# Nanobody substitutions at a mixed polar and aromatic site

The site on this DUF7710 domain-containing protein mixes aromatic and aliphatic side chains with charged groups and exposed loop backbone. A binder must cover the nonpolar surface while finding partners for the polar groups it takes away from water.

The target sequence is: MQEGVYIFIGNEAQFPSGVFTTIENAKQWIEKYSLSGILNKYPLDEGLYDWAIKKDFFTAKNEHQKGAKFIQRFTSASMEHLHFENGQQI

The starting binder is a 122-residue nanobody: QLQLVESGGGLVQAGGSLRLSCTASGFSLDSGWFRQGPGKEREFVASIEYLRRRTYYADSVKGRFTISRDNAKNTLYLQMNSLKSEDTAVYYCATTDYTTDDYDDPDEYDYWGKGTRVTVSS

Numbering runs sequentially along each chain and follows no antibody scheme. All structures and binding outcomes here are computational estimates, and none has been measured. Each step modifies the parent, meaning the best design so far.

## E108L

What happens when the binder's E108 becomes leucine?

The variant is expected to be a weaker binder. E108 hydrogen-bonds to target N62 and Q65, which a leucine side chain cannot do. No reliable bound structure emerges, so this explanation is an inference.

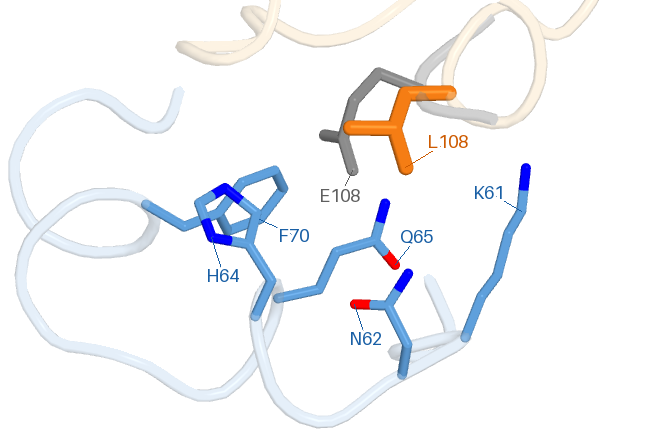
E108L beside target N62 and Q65, with the old side chain gray, the new one orange and target residues blue. The close-ups each come from a single predicted structure, whose polar contacts are dashed; a bond that most other predictions lack is treated as absent in the text.

## L51Y

How does tyrosine compare with leucine at binder position 51?

It is expected to enhance affinity, and L51Y carries forward. Tyrosine keeps leucine's contacts with target I9 and I38, reaches T75 and hydrogen-bonds to N40. These gains apparently outweigh losing a backbone hydrogen bond to target E12 and the bond from binder Y50 to target H83.

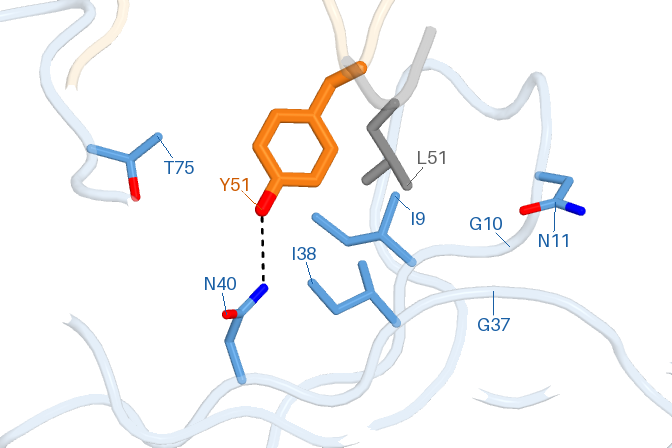
L51Y among target I9, I38, N40 and T75.

## F27Q and T100E

What do F27Q and T100E do together?

They are expected to reduce affinity sharply, and the complex cannot be modelled with confidence. In the parent, F27 rests against target I38, A77, H81 and H83, while the T100 backbone bonds to target R73. Losing the ring is a plausible cause, but neither substitution is isolated.

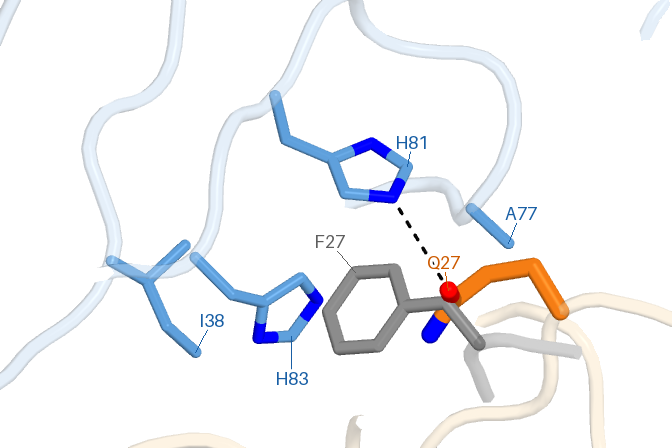
F27Q near target I38, A77, H81 and H83.

## D102R and E108N

Does replacing two acids, through D102R and E108N, matter?

Predicted affinity hardly moves, and the parent stays. R102 touches target H64 without aspartate's hydrogen bond, and N108 still bonds to target Q65. Neither negative charge appears essential.

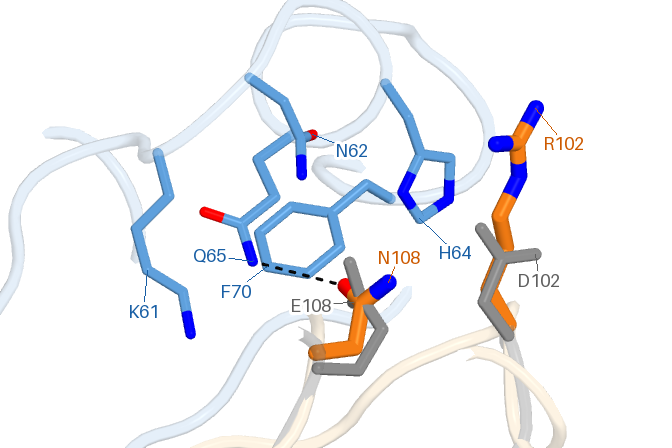
D102R and E108N around target H64 and Q65.

## L29I

Can isoleucine stand in for the binder's L29?

L29I is expected to weaken binding. Leucine lies along target T75, S76 and A77, whereas isoleucine misses T75. Branching closer to the backbone may fit this loop less well.

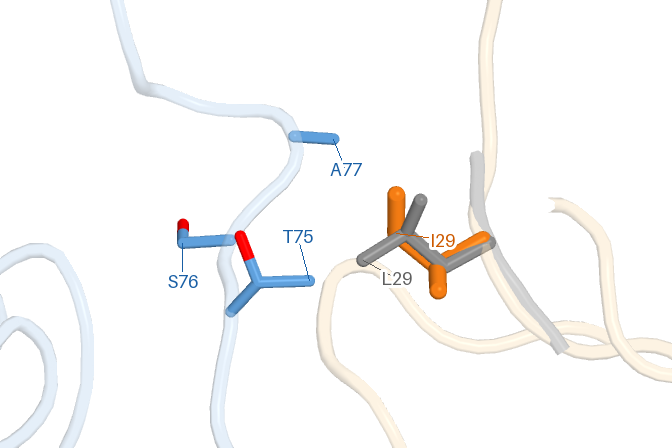
L29I along target T75, S76 and A77.

## D102N

What if the binder's D102 becomes a neutral asparagine?

The variant is expected to bind about as well as the parent, which is retained. Asparagine stays against target H64 but drops the hydrogen bond, suggesting that this bond adds little.

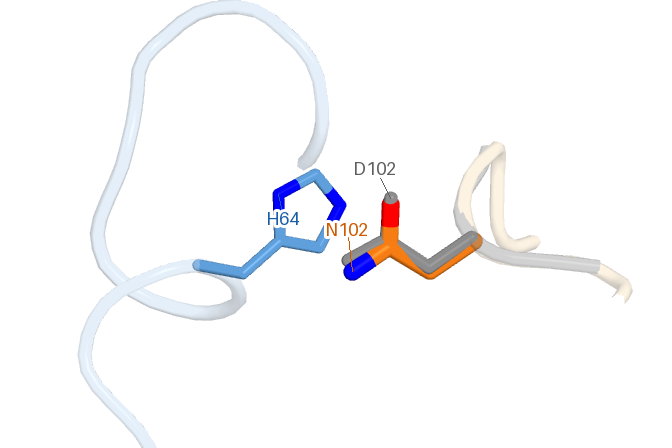
D102N beside target H64.

## Y98M and E108L

How does the nanobody fare with Y98M and E108L?

A much weaker binder is expected, with no dependable model of the complex. Y98 nestles among target F58, F70 and F74 and hydrogen-bonds to K61 and Q65. Methionine has neither ring nor hydroxyl, which probably compounds the cost of E108L alone.

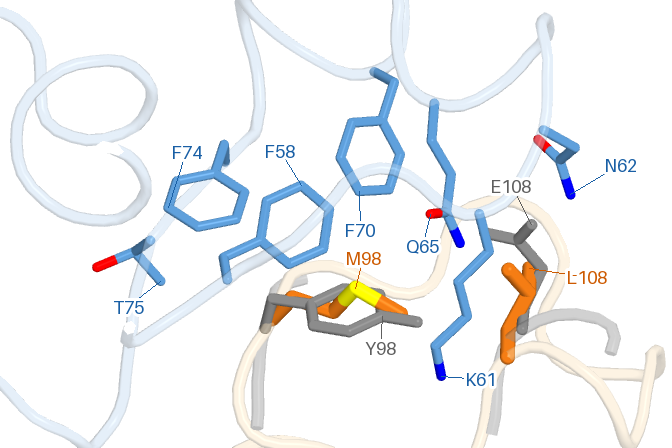
Y98M and E108L near target F58, Q65, F70 and F74.

## S31A and D97R

What follows from pairing S31A with D97R?

The result is expected to be a stronger binder and becomes the parent. R97 keeps the backbone pairing with target A77, adds packing and another hydrogen bond there, and bonds to S78, although binder E108 loses target Q65. Binder residue 31 has no lasting target contact in either form. The contacts point to arginine, but the gain belongs to the pair.

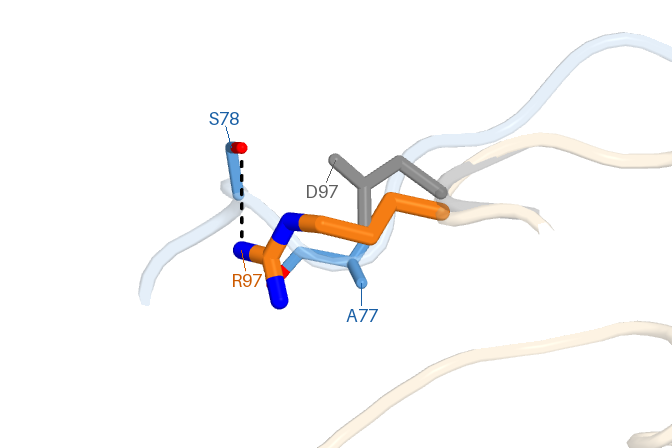
D97R beside target A77 and S78.

## Y51F and R97S

How does the new parent respond to Y51F with R97S?

Affinity is expected to fall steeply. F51 loses the bond to target N40 and the contact with I38, while S97 keeps only the backbone pairing with target A77. The salt bridge from binder D110 to target K61 also disappears, so several losses may contribute.

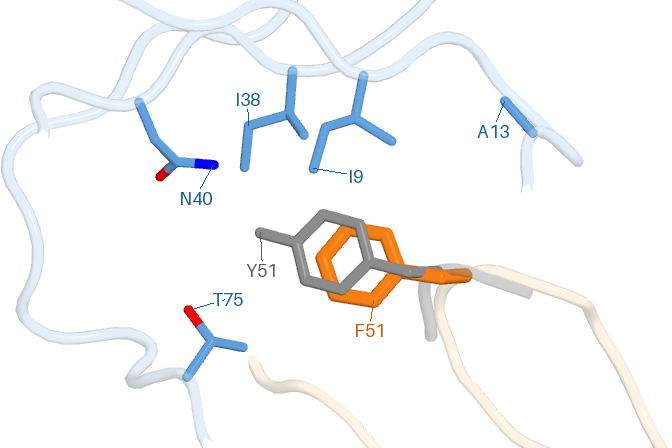
Y51F near target I9, I38, N40 and T75.

## R53G and R97D

What if R53G accompanies R97D, which restores aspartate?

Little change in affinity is expected, and the parent keeps both arginines. G53 gives up target E12, and D97 retains only its backbone bond to target A77. New contacts, including binder T100 with target F70, may compensate. Arginine at 97 therefore seems replaceable in this setting.

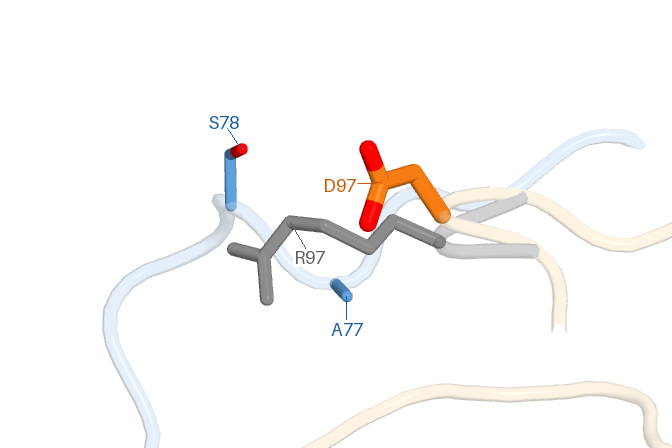
R97D next to target A77 and S78.

## T99M and D107E

What comes of the longer side chains in T99M and D107E?

The pair is expected to reduce affinity. T99 hydrogen-bonds to the backbone of target R73 and T75, whereas methionine merely leans on T75. Binder residue 107 keeps its backbone bond to target K61, making T99M the likelier cause.

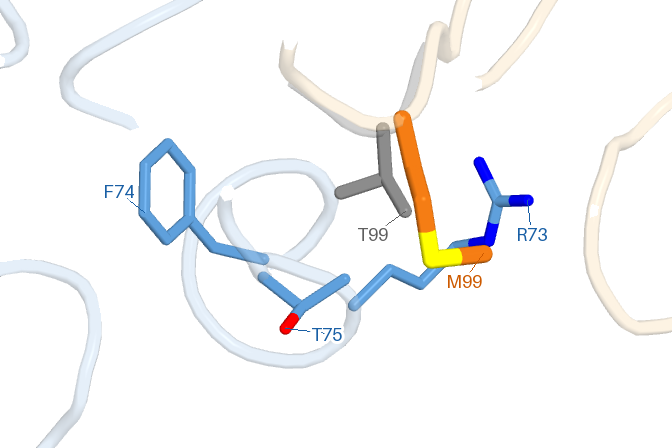
T99M along target R73, F74 and T75.

## D102L and D107E

And if D107E comes with D102L instead?

This combination is expected to enhance affinity, and both substitutions join the parent. L102 touches target H64 as aspartate does, and E107 keeps the backbone bond to target K61. Binder E108 regains its bond to target Q65 while other contacts lapse, so the contacts do not clearly explain the gain.

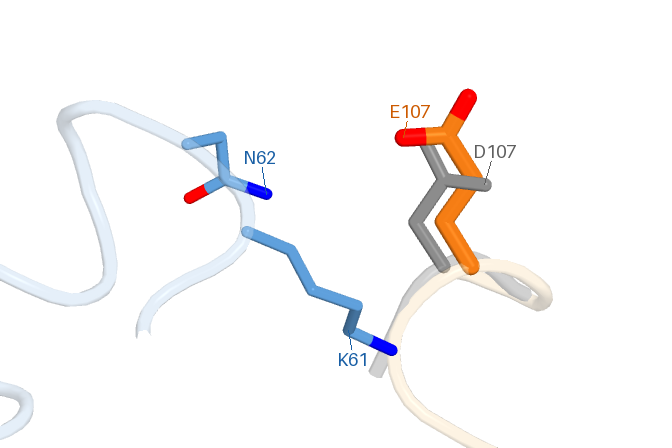
D107E beside target K61 and N62.

## Y51F

What does Y51F do by itself?

It is expected to give a weaker binder. The ring still meets target I9 and also touches T75, but it leaves I38 and cannot hydrogen-bond to N40. Since only the hydroxyl is removed, that group probably both binds and positions the ring.

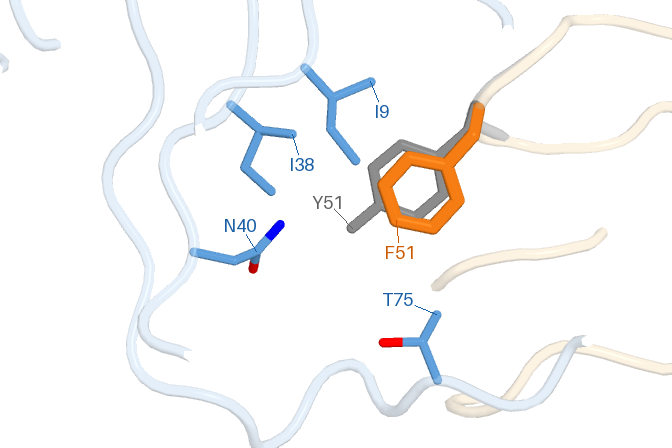
Y51F among target I9, I38, N40 and T75.

## D30W and T99Y

How do two added aromatics, D30W and T99Y, affect binding?

A large drop in affinity is expected. D30 only grazes target R73, and W30 finds no consistent partner. Y99 keeps the backbone pairing with target T75 but loses threonine's side-chain bonds, and binder E49 loses its salt bridge to target R73. As with T99M, extra bulk may suit this loop poorly, though neither step isolates position 99.

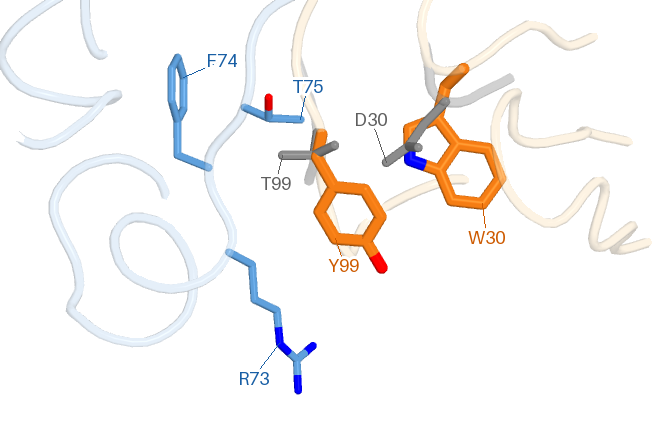
T99Y and D30W with target R73, F74 and T75.

## R97Y

Can tyrosine take over from the binder's R97?

R97Y is expected to make a far weaker binder. The ring lies against target A77 and S78 and the backbone pairing survives, but the S78 hydrogen bond goes. Aspartate also lacks that bond and is tolerated alongside R53G, so the ring's rigid bulk may be the greater problem.

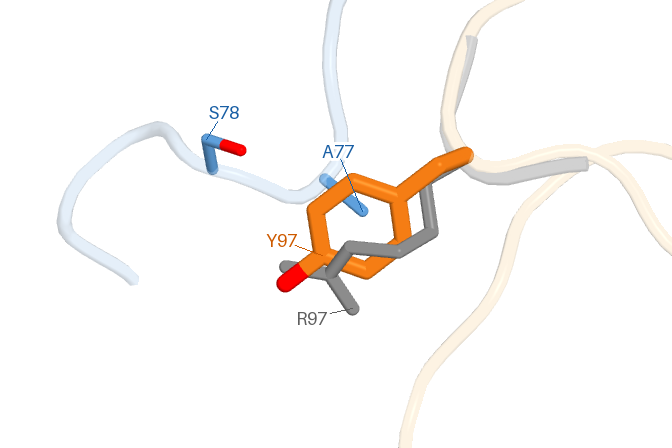
R97Y against target A77 and S78.

## R97F and D101F

What about two phenylalanines, R97F and D101F?

They are expected to reduce affinity greatly, and no trustworthy binding arrangement is found. Besides putting a ring at 97 again, the pair removes D101, which hydrogen-bonds to target H64 and sits against K69 and R73. An acid plausibly suits those basic neighbours better.

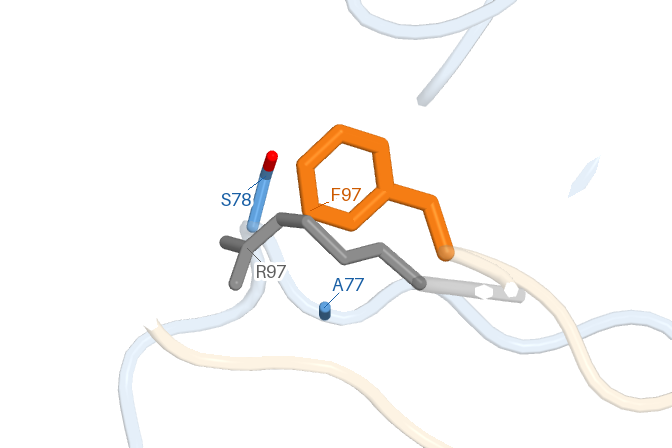
R97F near target A77 and S78.

## E108D and D110Y

Where do E108D and D110Y leave the design?

It is expected to be a much weaker binder. The shorter D108 bonds to target H64 instead of Q65. Y110 trades the salt bridge with target K61 for packing there and a bond to the T59 backbone, and binder E107 also releases K61. Disruption around this lysine may explain the loss.

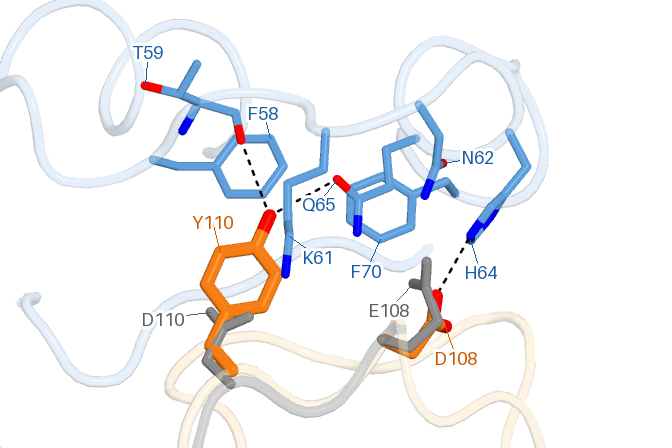
E108D and D110Y around target T59, K61, H64 and Q65.

## R53G

What is the effect of R53G alone?

Expected affinity is about the same, so the parent stands. Glycine loses both packing and a salt bridge with target E12. That ion pair may barely repay the cost of shedding its water.

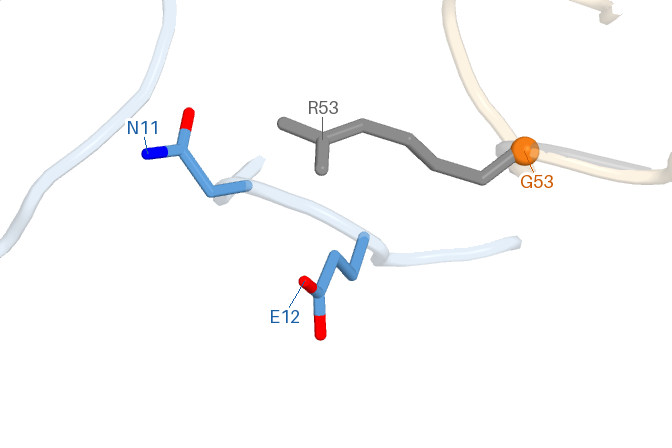
R53G beside target N11 and E12.

## L102R

How does arginine compare with the binder's L102?

L102R is expected to leave affinity essentially unchanged and is not kept. Arginine maintains contact with target H64 and adds a hydrogen bond, which again appears to count for little here.

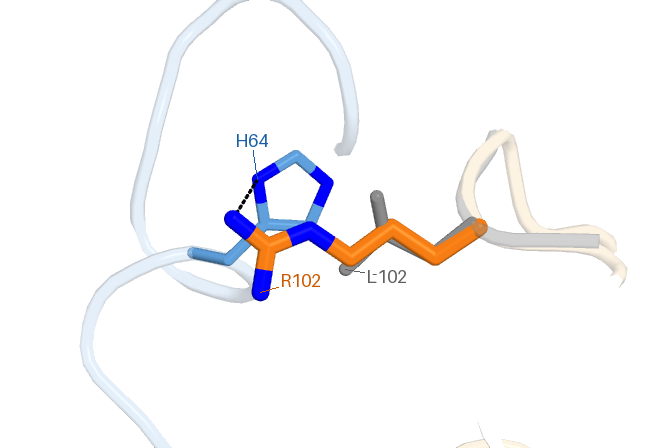
L102R next to target H64.

## The resulting design

The best design carries S31A, L51Y, D97R, D102L and D107E. It is expected to be a far stronger binder than the start, though its interface is modelled with only moderate confidence.

Its sequence is: QLQLVESGGGLVQAGGSLRLSCTASGFSLDAGWFRQGPGKEREFVASIEYYRRRTYYADSVKGRFTISRDNAKNTLYLQMNSLKSEDTAVYYCATTRYTTDLYDDPEEYDYWGKGTRVTVSS

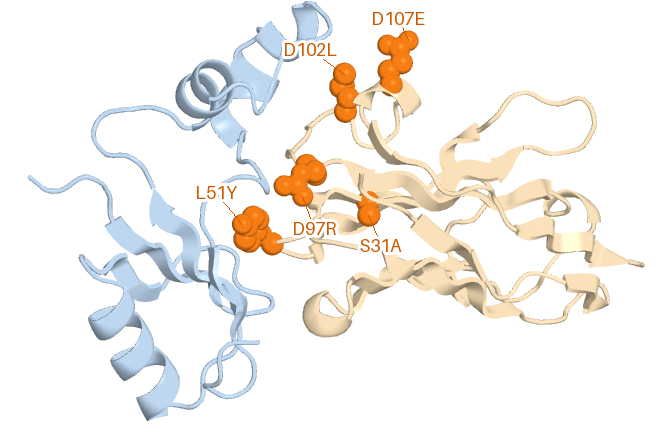
The whole complex, with the target pale blue, the binder pale orange and side chains that differ from the start as orange spheres.

## What this target wants

The predictions favor aromatic rings where the target offers nonpolar side chains. The clearest case is binder Y51, which covers target I9 and I38 and bonds to N40, outranking both leucine and phenylalanine. Paired substitutions also support binder F27 by target I38 and H83, and binder Y98 among the three target phenylalanines.

Along the target loop from T75 to S78, they favor leucine over isoleucine at binder position 29, a small hydrogen-bonding threonine at 99, and arginine at 97, where aspartate can also serve. Near target K61, H64 and Q65, they favor a polar side chain at binder position 108 and, on paired evidence, the acids D101 and D110. Binder positions 53 and 102 are more permissive.

The predictions disfavor rings at 97, leucine at 108 and probably bulky residues at 99. They also caution against judging by polar contacts alone, since those to target E12 from position 53 and to target H64 from position 102 come and go with little expected effect.